Designing a minibinder against the TonB C-terminal domain

Exposed tryptophans, mixed in with lysines and acidic side chains, pose a chemical problem: a binder has to cover greasy rings without stranding the neighboring charges away from water. Such was the site on this target, a TonB protein C-terminal sequence from an unclassified Prevotella.

Target sequence: MVQTKAQENVQDDGKYTAGLLKAGDEAPDFVIENGDTLAGMHLKDFRGRYVVLDFWASWCGDCRREIPAVKALHKRFASDGVVFIGVSVDQKKEAWMKCVRDNGMDWVHHSELKPWKETGISADYNIKWIPTMYVVDPKGRIALATIKTEEVEKYLSSVF

The starting design was a helical minibinder of 83 residues: NDLEEVKEELKEVSEDLDDDRIEELARKARRLMREHPEDEEASDLFMDVHFSLEEIVGNDDLDDEEAKEIFSELIEEIKEVLQ

All structures and outcomes here were computed rather than measured, and real binding may differ.

1. The first variant combined R34->N in helix 2 with F51->L in helix 3, and it was predicted to boost binding. R34 had only grazed the target's D12, whereas N34 hydrogen-bonded to its Y16. F51 had lain against target W59, W116, W129 and I130; the smaller leucine kept W116 and W129, and the binder's H50 also settled against W129. Either change could have been responsible, and both were carried forward in the incumbent, the best design so far.

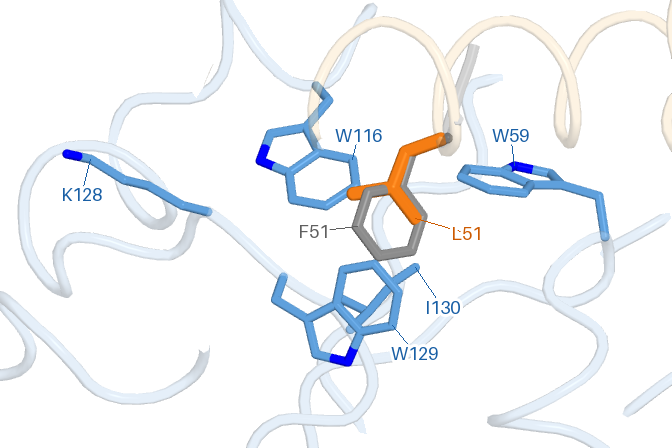
F51->L, with the old side chain in gray, the new one in orange, and target W59, W116, K128, W129 and I130 in blue. In every panel, a dashed line is a polar contact in that particular model; the text counts only contacts that most of the models share.

2. L51->H was computed to be unfavorable relative to the incumbent. Histidine reached target W59 and I130 as well as W116 and W129, while the binder's E54 lost touch with target C60. Placing a polar ring among hydrophobic groups may have cost more here than the wider contact returned.

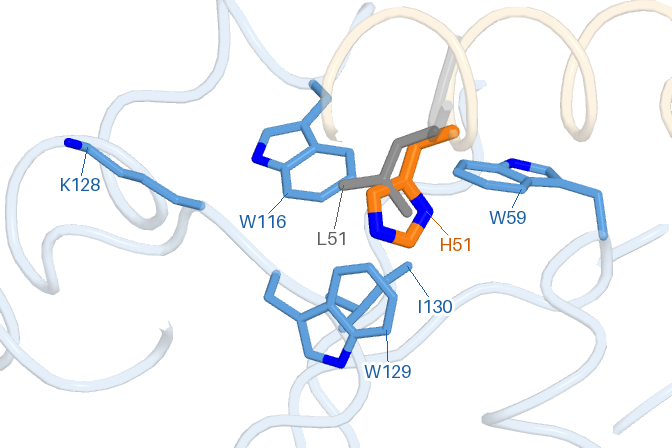
L51->H among target W59, W116, W129 and I130.

3. In helix 3, D44->I was predicted to diminish binding. The aspartate had formed salt bridges with target K15 and K128, whereas isoleucine merely rested against K128. New contacts elsewhere, including a backbone hydrogen bond between binder M33 and target K15, apparently could not repay the lost charge pairing.

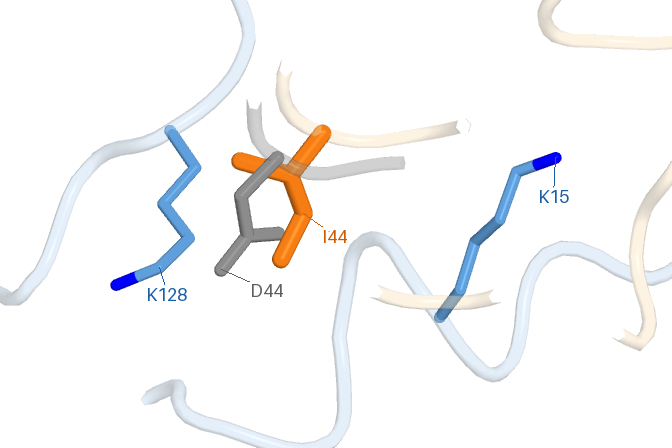
D44->I beside target K15 and K128.

4. Farther along that helix, E55->Y was computed to be unfavorable. Both side chains leaned on target W59, but glutamate also hydrogen-bonded to target Q91, which tyrosine only touched. The contact between binder E54 and target C60 went too. The polar link was probably worth more than added aromatic surface.

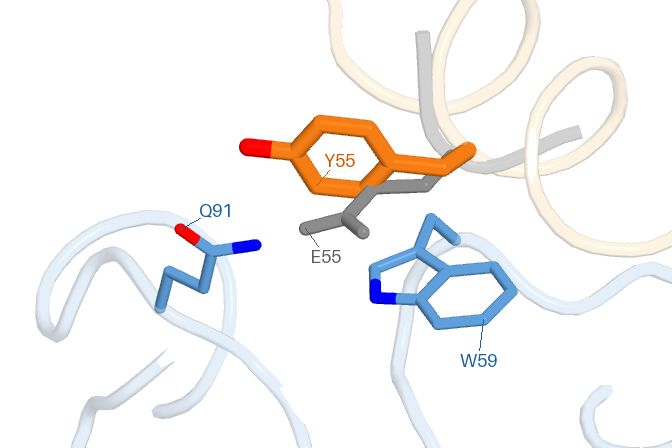
E55->Y beside target W59 and Q91.

5. Together, M47->K and F71->I were predicted to diminish binding. In helix 3, M47 had nestled against target K15, K128 and W129. Lysine touched target Y16 and W129 and hydrogen-bonded to the K128 backbone, but the bond from binder N34 to Y16 disappeared. A positive charge may have sat poorly near the target's lysines, although position 71, in helix 4 and without lasting target contact, could have contributed through the fold.

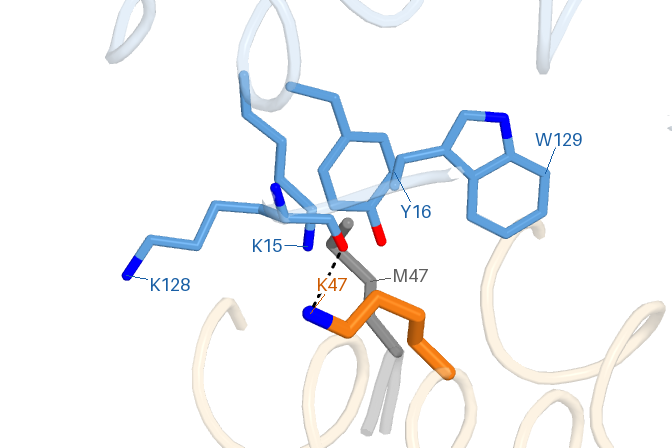
M47->K among target K15, Y16, K128 and W129.

6. The pairing of R30->Y in helix 2 with D48->N in helix 3 was computed to be strongly unfavorable. R30 had formed a salt bridge with target D62, and D48 with target K117. With those charges gone, the binder docked differently: Y30 found no stable partner, and N48 lay against target W59 and C60, hydrogen-bonding to the backbone of W59 and G61. One or both bridges had probably helped set the orientation.

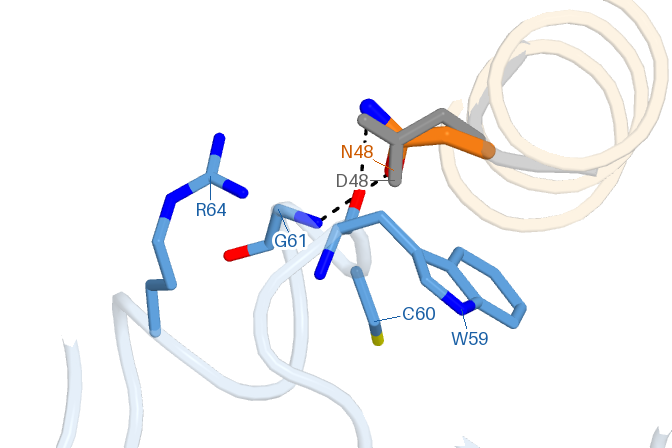
D48->N near target W59, C60, G61 and R64, with the old binder laid onto the new pose.

7. D61->Y in a loop, made with E69->K in helix 4, was computed to be favorable. The binder's D61 had touched target K92 but sat close to the like charge of target E94. Tyrosine spread across K92, E94 and A95, plausibly replacing repulsion with useful packing. Position 69 had no lasting target contact in either form, though its effect was not tested separately. Both changes entered the incumbent.

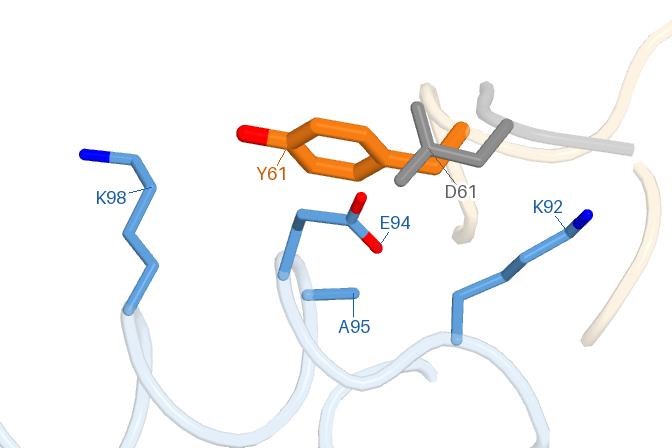
D61->Y near target K92, E94, A95 and K98.

8. A variant bearing L51->W and Y61->R was predicted to diminish binding sharply. Tryptophan extended the leucine's contacts to target W59, C60 and I130 and hydrogen-bonded to the backbone of target K128, but binder D44 lost its salt bridge to that lysine. Arginine kept none of the tyrosine's hold on target K92, E94 and A95. Crowding at the center, release of the loop, or both could have explained the loss.

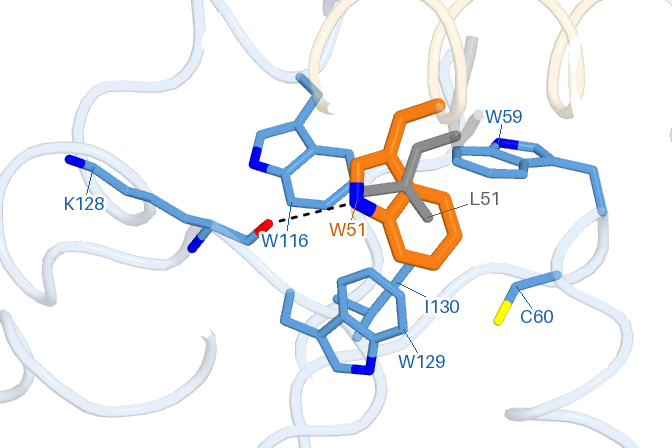
L51->W among target W59, C60, W116, K128, W129 and I130.

9. E40->S and E54->K, both in helix 3, were computed to be unfavorable. Position 40 made no steady contact before or after. E54 had lain against target W59 and C60 and hydrogen-bonded to the backbone of target G61, whereas lysine only brushed W59. A lysine side chain cannot accept a hydrogen bond from a backbone amide, which offered a likely, though unisolated, explanation.

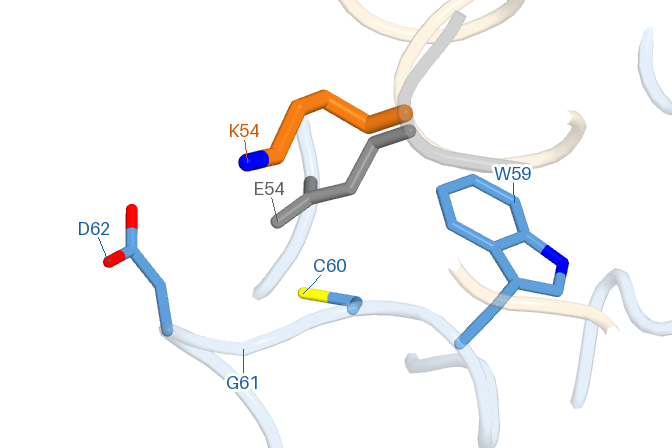
E54->K near target W59, C60, G61 and D62.

10. On its own, the loop change N59->D was predicted to boost binding. Aspartate kept the asparagine's contact with target W59 and added target K92. Meanwhile, target K15 exchanged a hydrogen bond with binder N34 for a salt bridge with binder D44. Attraction toward K92 may have outweighed the nearby negative charge of target D90. This variant became the incumbent.

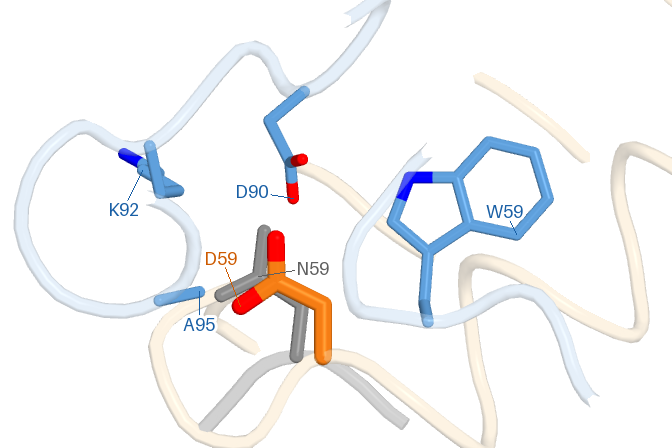
N59->D near target W59, D90, K92 and A95.

11. With N34->M and P37->K, predicted binding was essentially unchanged. Methionine gave up the hydrogen bond to target Y16 and scarcely reached that residue, while loop position 37 had no steady partner either way. The hydrogen bond seemed dispensable in this setting, and the incumbent stayed.

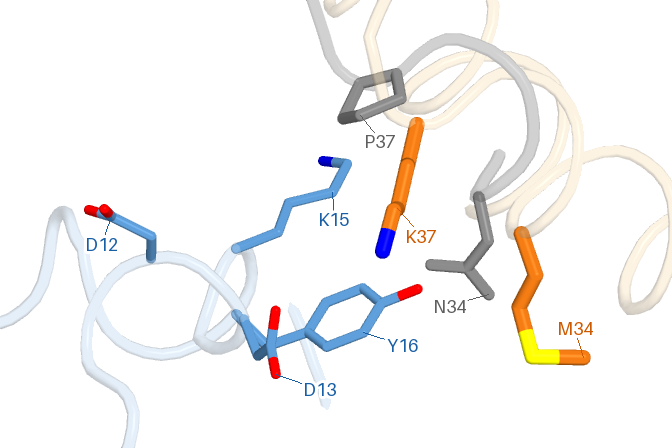
N34->M and P37->K near target D12, D13, K15 and Y16.

12. R30->I was computed to be strongly unfavorable. Arginine had paired with target D62 while lying against target W129. With isoleucine, the binder could not be placed reliably, so no new contacts could be read. A short, neutral side chain presumably failed to replace a long, charged anchor.

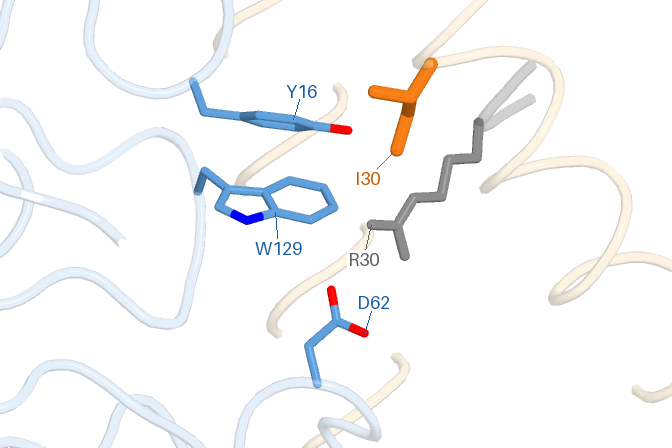
R30->I near target Y16, D62 and W129, with the variant laid onto the earlier design's pose.

13. In the binder's loop, L62->W was predicted to diminish binding greatly. Leucine had touched target Q91, and tryptophan reached K92 as well. Farther off, however, binder N34 lost its hydrogen bond to target Y16, D44 its salt bridge to target K128, and M47 its contact with target K15. Accommodating the large ring may have disturbed the fit across the interface.

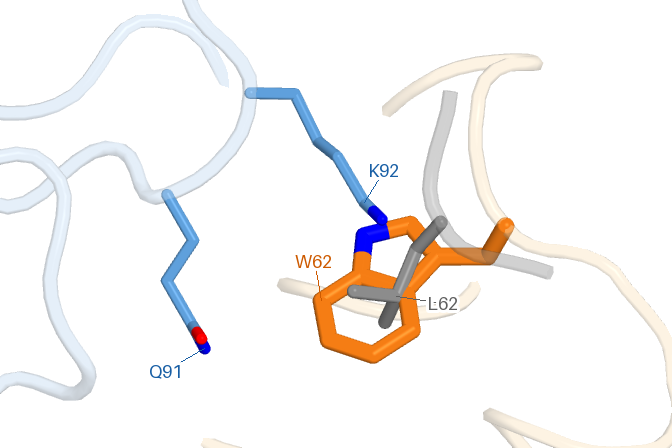
L62->W beside target Q91 and K92.

14. E40->N was computed to be roughly neutral. The glutamate had only skimmed target K15, and asparagine had no stable contact. Binder D44 and M47 also let go of K15, suggesting that this lysine mattered little here. The change was not kept.

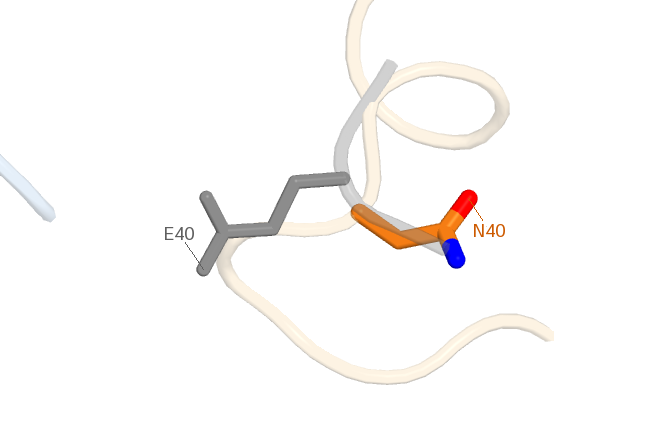
E40->N, with no target residue close enough to be drawn.

15. Combining R30->K with L51->H left predicted binding about the same. Lysine preserved the salt bridge to target D62 and the contact with target W129, despite lying near target R65. Histidine again added target W59 and I130. The contacts did not explain why it was tolerated here but not in variant 2, and the incumbent stood.

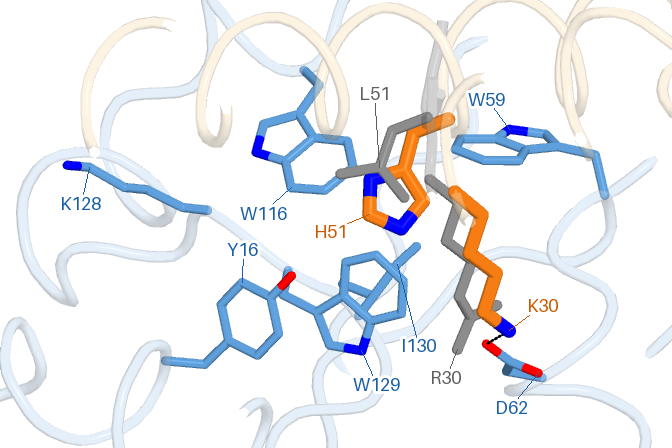
L51->H and R30->K among target W59, D62, W116, W129 and I130.

16. M47->I with L51->H made little computed difference. Isoleucine traded the methionine's contacts with target K15, K128 and W129 for Y16, while histidine spanned target W59, W116, W129 and I130. The changes may have compensated for each other, but neither was carried forward.

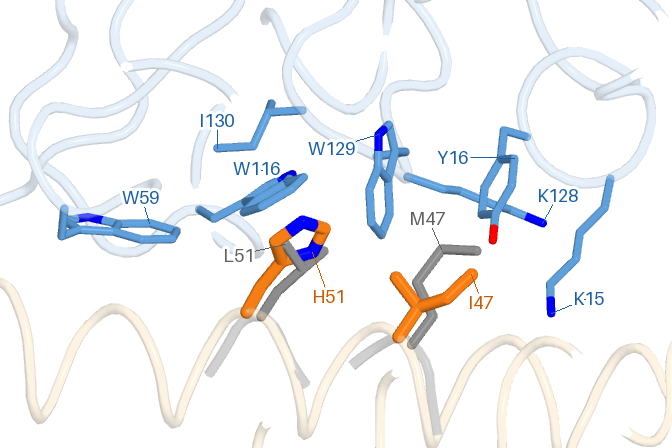
L51->H and M47->I among target K15, Y16, W59, W116, K128 and W129.

17. N34->M alongside F71->I was predicted to leave binding much as it was. Methionine lost the hydrogen bond to target Y16 without finding another partner, and position 71 still had no steady contact. The incumbent remained, and the tolerance of F71->I here pointed toward M47->K as the likelier liability in variant 5.

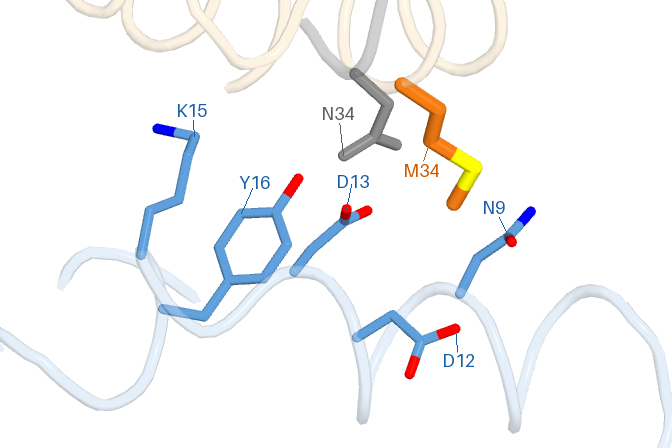
N34->M near target N9, D12, D13, K15 and Y16.

18. The loop changes D59->Y and Y61->V were computed to be strongly unfavorable. Binder Y59 hydrogen-bonded to target W59, D90 and the Q91 backbone, and also touched K92 and A95. Valine kept target K92 but surrendered E94 and A95. Losing the aspartate's charge or the ring at position 61 may have outweighed the new bonds; the pair did not separate these explanations.

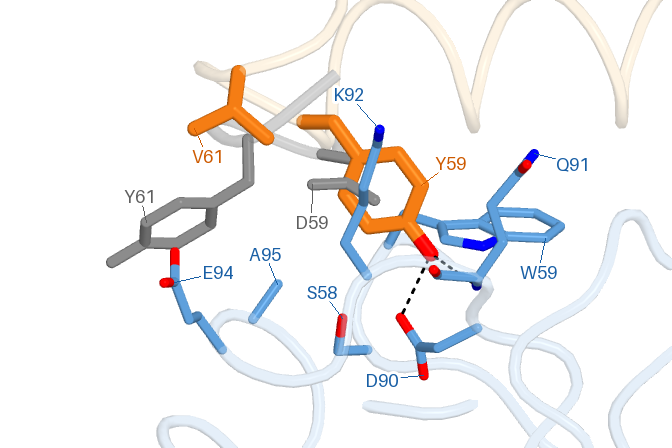
D59->Y and Y61->V near target W59, D90, Q91, K92, E94 and A95.

The best design overall was variant 10, which carried R34->N, F51->L, N59->D, D61->Y and E69->K. It was predicted to bind far better than the starting design, with a confidently modelled interface.

Final sequence: NDLEEVKEELKEVSEDLDDDRIEELARKARRLMNEHPEDEEASDLFMDVHLSLEEIVGDDYLDDEEAKKIFSELIEEIKEVLQ

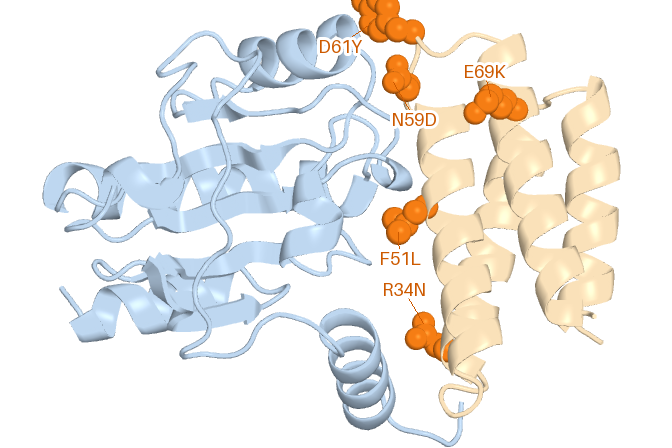
The whole final complex, with the target in pale blue, the binder in pale orange, and side chains that differ from the start as orange spheres.

The predictions favored a binder that covered the target's tryptophans with medium-sized side chains and answered the surrounding charges. At the center, binder M47 and L51 lay on target W129, with L51 also reaching W116; histidine at 51 was tolerated only in some combinations. Binder position 30 called for a long, positive side chain, arginine or apparently lysine, facing target D62. Along helix 3, acidic residues were preferred: D44 for target K128 and K15, E55 for target Q91 and, on the evidence of paired changes, D48 for target K117 and E54 for the backbone of target G61. In the binder's loop, the favored set was D59, Y61 and L62, against the target's stretch from Q91 to A95. Binder positions 34, 37 and 40 appeared permissive.

The predictions argued against removing the anchoring charges or putting tryptophan at binder position 62 and, less certainly, against lysine at 47 or 54, tryptophan at 51, tyrosine at 59, or giving up the ring at 61. Larger side chains often touched more of this target while predicted binding fell, so a new contact had to be weighed against those it displaced.